# Refining an antibody against a CS1-type fimbrial subunit

The target is a CS1-type fimbrial major subunit from Gammaproteobacteria, a building block of hair-like bacterial surface fibers. The site spans several strands and adjoining loops, mixing charged, polar and hydrophobic side chains.

Target sequence: MPTEAFYVQPIGGDNWISTPQKLAYNPYTKKLDKLSKQMEAKSTIGSITGYLTNPAVMASGSDNIALSVKLGGVALSTTSTEVIKADDAKTGKLLELEVIPADAPVNGYAPGSYQGVVSMIFESEAP

Starting antibody Fv: VH: EVKLEESGGGLVQPGGSMKLSCAASGFIFSRRNMDWVRQSPEKGLEWVAEIETKAEGYAIHYAESVKGRFTVSRDDSKSSVYLQMNSLRAEDTGIYYCSGVLFYYWGQGTLVTVSA VL: QVVLTQSPGIMSASPGEKVTITCSASSSVNDFYWFQQKPGTSPKLWIYSASVRASGVPARFRGSGSGTSYSLTISRMEAEDAATYYCQQDKDGIYTFGGGTKLEIK

Predicted starting complex, target first:
Amino acid sequence: MPTEAFYVQPIGGDNWISTPQKLAYNPYTKKLDKLSKQMEAKSTIGSITGYLTNPAVMASGSDNIALSVKLGGVALSTTSTEVIKADDAKTGKLLELEVIPADAPVNGYAPGSYQGVVSMIFESEAP
Amino acid sequence: EVKLEESGGGLVQPGGSMKLSCAASGFIFSRRNMDWVRQSPEKGLEWVAEIETKAEGYAIHYAESVKGRFTVSRDDSKSSVYLQMNSLRAEDTGIYYCSGVLFYYWGQGTLVTVSA
Amino acid sequence: QVVLTQSPGIMSASPGEKVTITCSASSSVNDFYWFQQKPGTSPKLWIYSASVRASGVPARFRGSGSGTSYSLTISRMEAEDAATYYCQQDKDGIYTFGGGTKLEIK
């Protein structure tokens, strides 16, 4: 039997996963920047699925900005979903991780310092 | 900062042998597949070989044009990948690049000239 | 092995022009890439997964396609985009490249 391998990891040696990331606000466009990071994923076991342990938000007191999280173009939620099918996962694949803040409401974002945590789980099982 | 640095190229006669080396830094080398890609004016870019990680049993894939003549290997303790080239032919002439992380990172290349 | 046919081989475009480069595969593939290369430098990964820009690639570049038909589009040509572009495919861990498209600025 071939050796089993499974990983989902950043492409570089930079350990950005464990450091705070900033989504910059542009006061002219009134938009927050998304976070975009490059990942590598592989599994010789089967497909790769992912989910969020909690809904992704950032908060300032009682004010929230929802975060949309995508890996490889696939939206992640608290429900497990397939990110990479088995045939593509076995040779390895580069993926974009995106963390996309919701657009401002009609009255704009409430002022404040917004912070949050995005916690993701990835799994791979034989079909 | 990711850095890949190839070495070992030069002039060699047809039928000869040569070993290329690539030293890597700036990423966890032992967790990444490594590839060799070559380039010539006549053929453009041509993938040569890939070696996978220890977790994958160091599995190796070769382009058909080099099977049986080239051997790729790696030494994770030295963060290095190697290409042993035997029975060299004129069509093997080109710049040889080391590439990693699914072709996201490239070295500067080393020139191999196979000429009588 | 999968053969990639890239078209055109050479083209020129004026600043601001839309540029489209095509790449046709002899059979379907597992993954697809585009590379940019300027003279005297190594290739740079430009597009991966057929449509995702690598880090630092300007938004005017768009990759698209599936199955056997792929394209790279520059919405508005800039002088710095003059380079040679290569497509590449992955089928079961075996990679092949297209012949390249040399893109020149008018």

Numbering is sequential along each chain, rather than following an antibody scheme. All structures and outcomes here are model predictions, untested by experiment.

At the start, heavy-chain R32 and E56 form salt bridges with target E40 and K42, and light-chain D31 pairs with target K93. Heavy-chain L102 and light-chain Y48 rest against target L94. Each round modifies the current lead and is compared with it.

## Round 1: heavy-chain F27I/Y104S, light-chain S49N/D92G

With these substitutions, the antibody is about as likely to bind, by the model, and the starting design stays the lead. Heavy-chain Y104S gives up packing against target I11, Q38 and L94, while light-chain N49 preserves serine's hydrogen bond to the target L94 backbone. The other two positions remain peripheral. The tyrosine ring may be dispensable, although its companions could mask a cost.

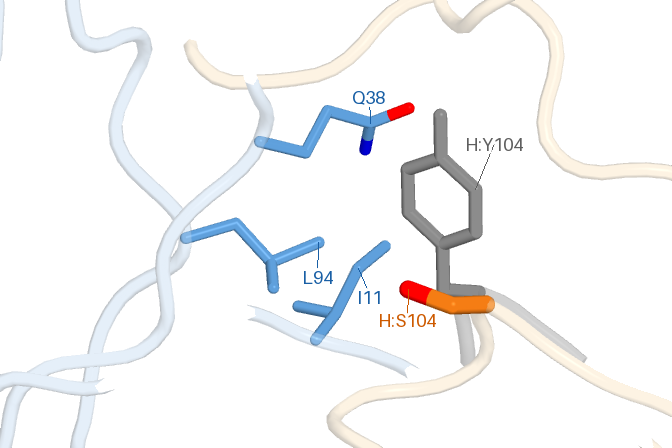
Heavy-chain Y104S near target I11, Q38 and L94, with the old side chain gray, the new one orange and target residues blue. Throughout, dashed lines are the polar contacts of just the one model drawn; the text counts only contacts that most of the models share.

## Round 2: heavy-chain K54R/V101N

This pair makes binding more likely, by the model, and becomes the current lead. Heavy-chain V101 packs on target I11, whereas asparagine hydrogen-bonds to the target G12 backbone. Heavy-chain Y105 gains a bond to that backbone too, and heavy-chain R32 gains one to target Q9. Glycine leaves its backbone accessible, which may favor these polar partners. Position 54 has no lasting contact either way, but neither substitution is tested alone.

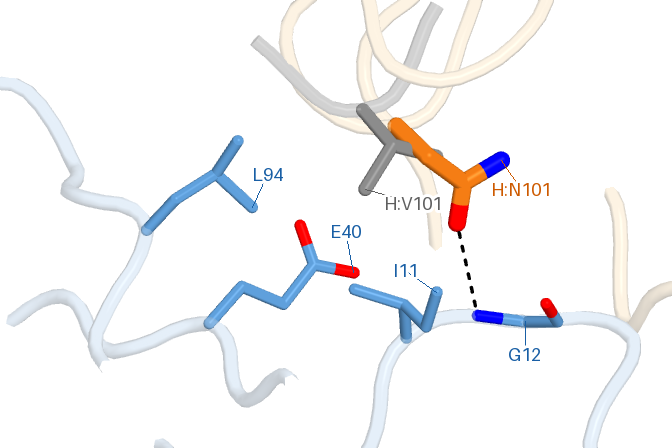
Heavy-chain V101N beside target I11, G12, E40 and L94.

## Round 3: heavy-chain E52Y

E52Y leaves the modelled chance of binding essentially unchanged and is not kept. Glutamate's salt bridge with target K42 gives way to a tyrosine that only brushes target K42 and T91. The bridge may be redundant, since heavy-chain E56 also pairs with that lysine in the lead.

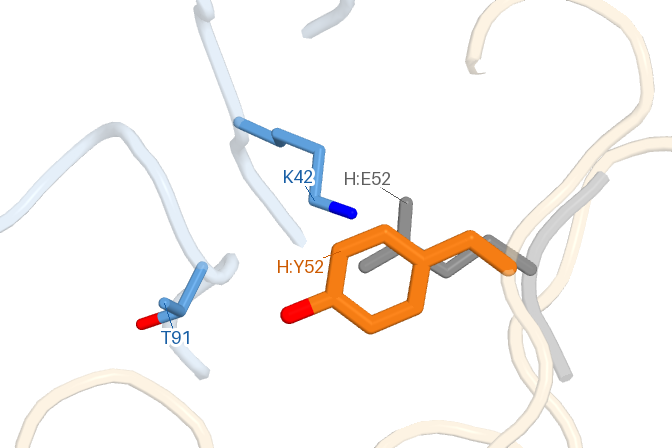
Heavy-chain E52Y near target K42 and T91.

## Round 4: heavy-chain F27N/R32I/E56Y, light-chain Y48T

The model rates this variant far less likely to bind, so the lead stands. No reliable pose emerges, leaving only the old contacts to interpret. Heavy-chain R32I and E56Y remove the charges that pair with target E40 and K42. Heavy-chain F27N and light-chain Y48T remove rings lying against target G12 and target Q38, L94 and L95, respectively. Losing so much together plausibly undoes the interface.

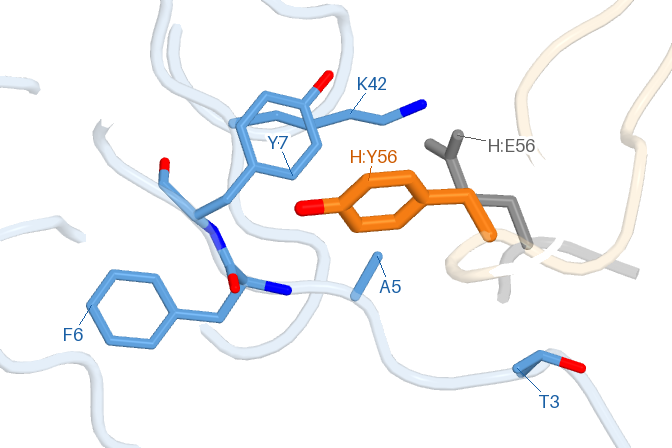
Heavy-chain E56Y, overlaid on the earlier pose, near target A5, Y7 and K42.

## Round 5: heavy-chain T53D

By the model, T53D makes the antibody less likely to bind, and it is set aside. Threonine has no stable contact, and aspartate only grazes target Y7 and K42. Heavy-chain N33 gains a hydrogen bond to target K42, but heavy-chain R32 loses its hold on target Q9. One reading is that the new charge disturbs its surroundings without earning a salt bridge.

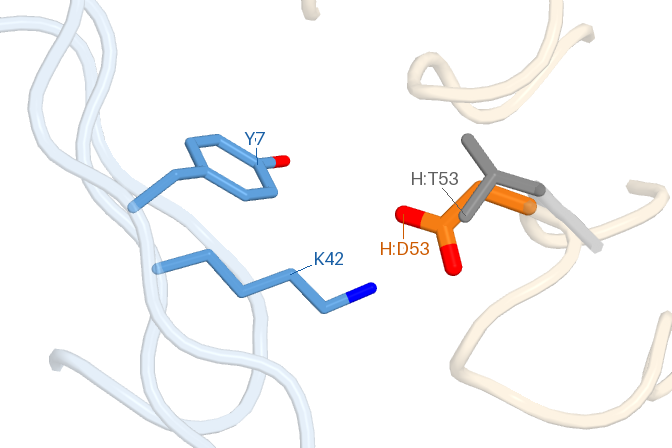
Heavy-chain T53D near target Y7 and K42.

## Round 6: light-chain R53L

R53L is about as likely to bind as the current lead, by the model, and does not replace it. Arginine makes no consistent contact and leucine scarcely reaches target Q38, suggesting that this position contributes little.

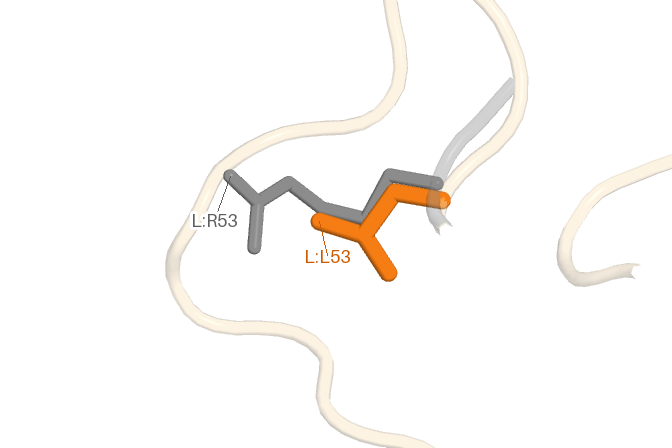
Light-chain R53L, with no target residue close enough to draw.

## Round 7: heavy-chain R32N/E56Q/Y105H, light-chain N30Q

This combination is predicted to be less likely to bind and is dropped. Heavy-chain R32N loses the target E40 salt bridge and hydrogen bonds to target Q9 and P10. Heavy-chain Q56 still packs on target K42 but lacks the charge to pair with it. Heavy-chain Y105H and light-chain N30Q give up hydrogen bonds to target G12 and D88, respectively. Any of these losses could contribute.

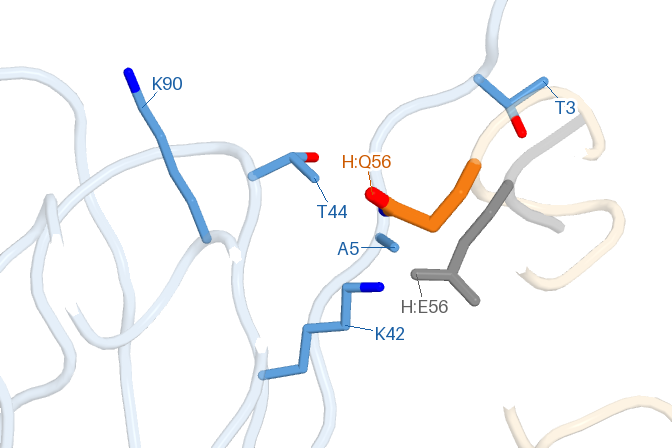
Heavy-chain E56Q beside target A5, K42 and T44.

## Round 8: heavy-chain T53D/E56N

Binding is less likely with T53D/E56N, by the model, so the lead is unchanged. Heavy-chain D53 takes over the target K42 salt bridge from position 56, where asparagine now hydrogen-bonds to the target K90 backbone. Meanwhile, heavy-chain R32 lets go of target Q9 and P10. The new contacts apparently do not compensate in this setting.

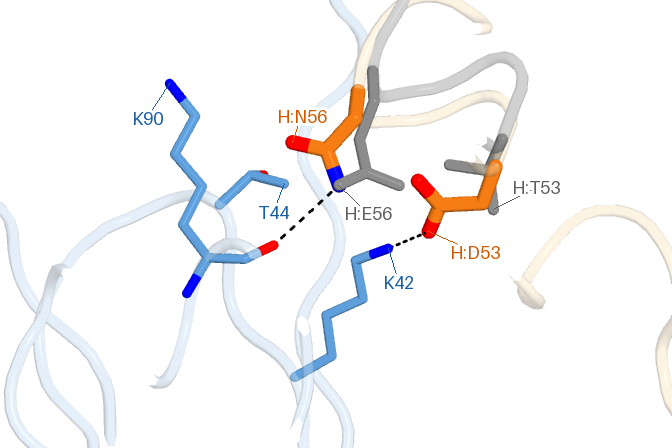
Heavy-chain T53D/E56N near target K42, T44 and K90, with the earlier antibody overlaid on the new pose.

## Round 9: heavy-chain R31L/E52Y/T53D/N101I

Together these are more likely to bind, by the model, and the variant becomes the current lead. The pose shifts. Heavy-chain R31 only skims target Q9, whereas L31 packs on target Y7 and bonds to it through its backbone. The target K42 salt bridge passes from heavy-chain position 52 to D53. Heavy-chain I101 gives up the target G12 hydrogen bond, and light-chain Y48 gains one to the target L95 backbone.

Heavy-chain R32 again releases target Q9 and P10, so that loss alone cannot explain the earlier setbacks. Aspartate at 53 may suit this rearranged setting, but no single substitution can take the credit.

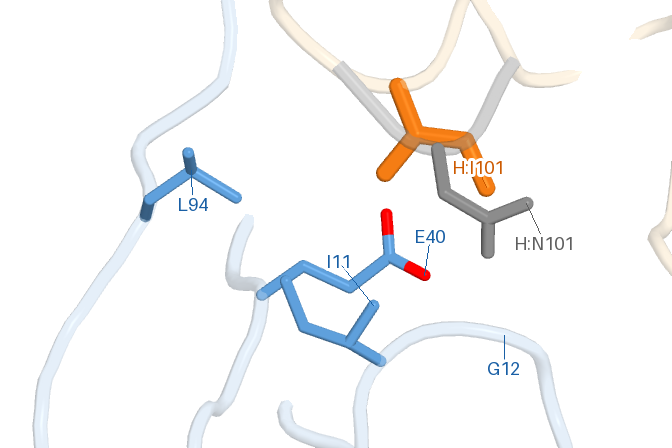
Heavy-chain N101I near target G12, E40 and L94.

## Round 10: heavy-chain E56N

E56N makes the antibody more likely to bind, by the model, and is carried forward. Position 56 trades its target K42 salt bridge for a hydrogen bond to the target K90 backbone, something an amide can donate and a carboxylate cannot. Heavy-chain L31 and N33 gain hydrogen bonds to target K42, and N33 also reaches the target T91 backbone.

With heavy-chain D53 serving the lysine, another acid may be unnecessary. Round 8 includes the same D53/N56 pair, however, so the benefit seems to depend on the surrounding residues.

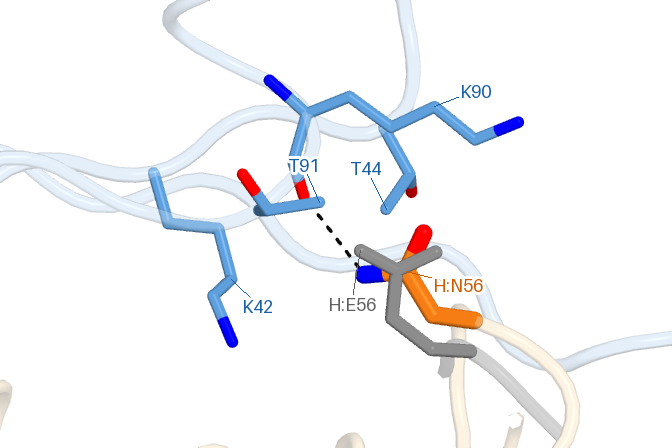
Heavy-chain E56N beside target K42, K90 and T91.

## Round 11: heavy-chain Y52S, light-chain S49W

The model finds this pair less likely to bind, and the lead is retained. Heavy-chain Y52S loses packing on target T91. Light-chain S49, hardly in contact, becomes a tryptophan that packs on target K93 and L95 and bonds to the L94 backbone. The tyrosine's loss may outweigh these gains, or tryptophan may fit less well than its contacts suggest.

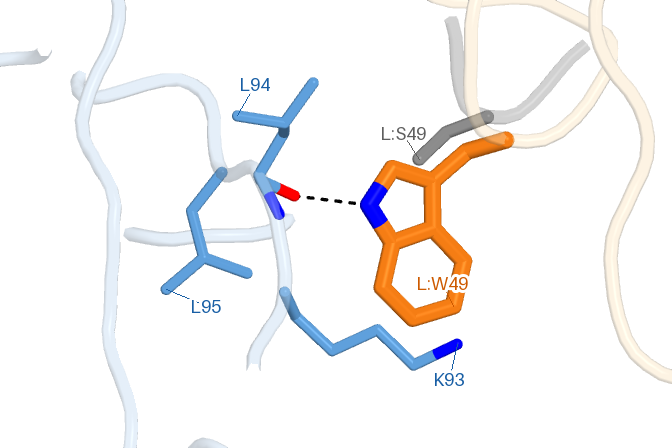
Light-chain S49W against target K93, L94 and L95.

## Round 12: heavy-chain A55Q/Y105T

A55Q/Y105T lowers the modelled likelihood of binding and is not adopted. Heavy-chain Q55 keeps alanine's contacts with target E4 and A5 but loses T44. Heavy-chain Y105T forfeits packing on target I11 and G12, along with the G12 backbone bond. Threonine has a hydroxyl but probably lacks tyrosine's reach.

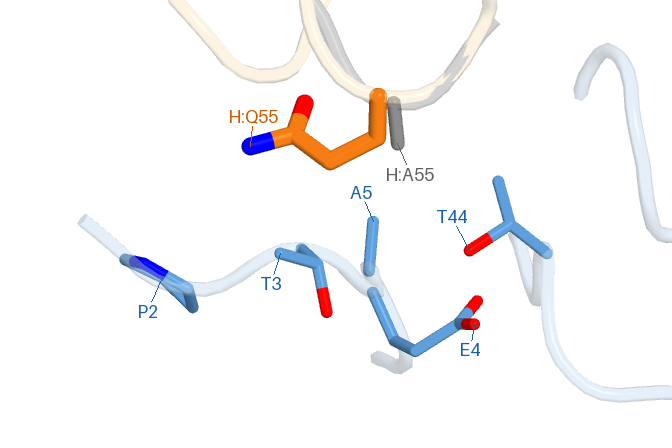
Heavy-chain A55Q near target E4, A5 and T44.

## Round 13: heavy-chain Y52W/D53N/A55I, light-chain S55L

This variant is much less likely to bind, by the model, and is discarded. It has no dependable pose. Heavy-chain D53N removes the charge facing target K42, while Y52W and A55I add bulk where the lead already meets target T91, E4, A5 and T44. Crowding and lost charge pairing are plausible causes. Light-chain S55 makes only marginal contact with target Q38 in the lead.

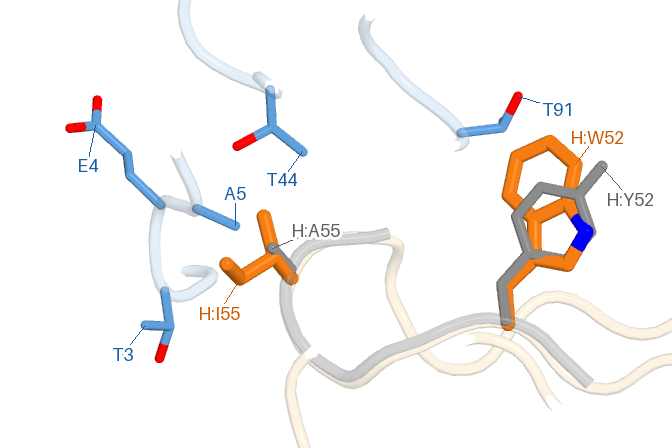
Heavy-chain Y52W/A55I, overlaid on the earlier pose, near target E4, A5, T44 and T91.

## Round 14: light-chain D31Y/S49L/V52I/R53K

These substitutions leave the antibody far less likely to bind, by the model, so the lead holds. Light-chain D31Y exchanges the target K93 salt bridge for packing and a hydrogen bond to target D88. Light-chain L49 also presses against that lysine, while positions 52 and 53 keep similar contacts. Surrounding a charge with bulky neutral groups may be costly, though the contacts do not fully explain so large a drop.

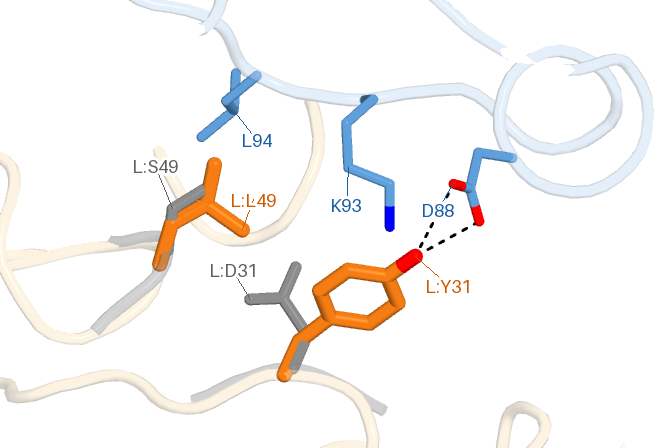
Light-chain D31Y/S49L beside target D88, K93 and L94.

## Round 15: heavy-chain G57N, light-chain N30S/V52T/R53L

The predicted chance of binding stays about the same, and the lead remains. Light-chain T52, similar in shape to valine, still packs on target E96. The other substituted positions make little or no contact before or after. Heavy-chain R32 loses its packing on target Y7 without an evident penalty.

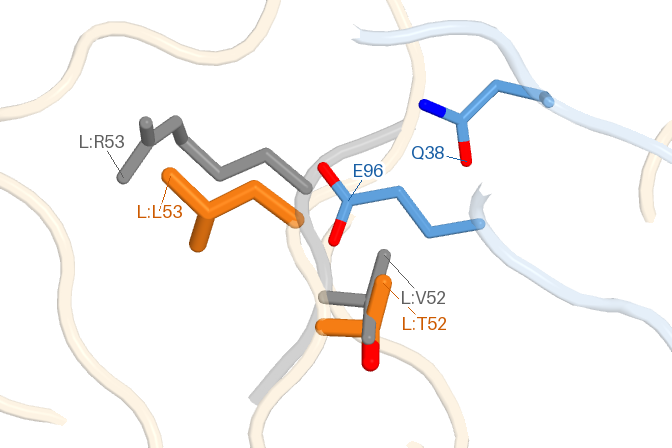
Light-chain V52T/R53L near target Q38 and E96.

## The resulting design

The best design comes from round 10. It carries heavy-chain R31L/E52Y/T53D/K54R/E56N/V101I and the original light chain. By the model, it is far more likely to bind than the starting antibody, and its interface is confidently predicted.

Final sequence: VH: EVKLEESGGGLVQPGGSMKLSCAASGFIFSLRNMDWVRQSPEKGLEWVAEIYDRANGYAIHYAESVKGRFTVSRDDSKSSVYLQMNSLRAEDTGIYYCSGILFYYWGQGTLVTVSA VL: QVVLTQSPGIMSASPGEKVTITCSASSSVNDFYWFQQKPGTSPKLWIYSASVRASGVPARFRGSGSGTSYSLTISRMEAEDAATYYCQQDKDGIYTFGGGTKLEIK

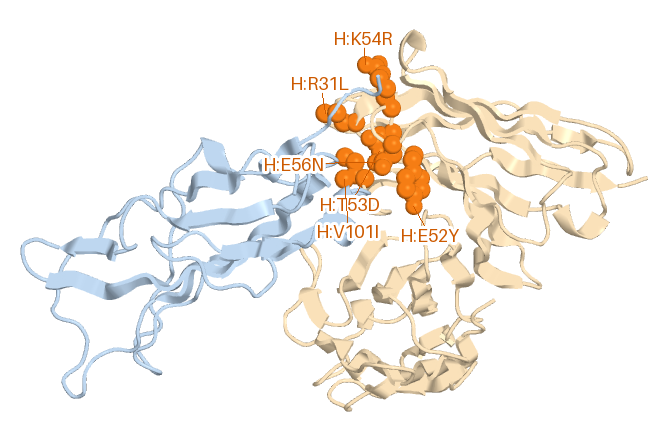
The final complex, with the target pale blue, the antibody pale orange and side chains that differ from the start as orange spheres.

## What this target wants from a binder

The predictions favor complementary charges for target E40, K42 and K93, supplied by heavy-chain R32, heavy-chain D53 and light-chain D31. With those in place alongside the other retained substitutions, they prefer a neutral amide at heavy-chain 56, facing the target K90 backbone.

The favored packing puts heavy-chain L31 on target Y7, heavy-chain Y52 on target T91, and heavy-chain L102 and light-chain Y48 around target L94. Heavy-chain Y105 reaches target I11 and G12, and a small alanine at heavy-chain 55 fits against target E4, A5 and T44. Light-chain 53 appears tolerant.

The predictions discourage removing these charged partners, shortening heavy-chain Y52 or Y105, and adding bulk at heavy-chain 55 or light-chain 49, although this evidence comes from combined substitutions. They also favor judging each residue in context, since heavy-chain T53D is unfavorable alone yet belongs to the best design.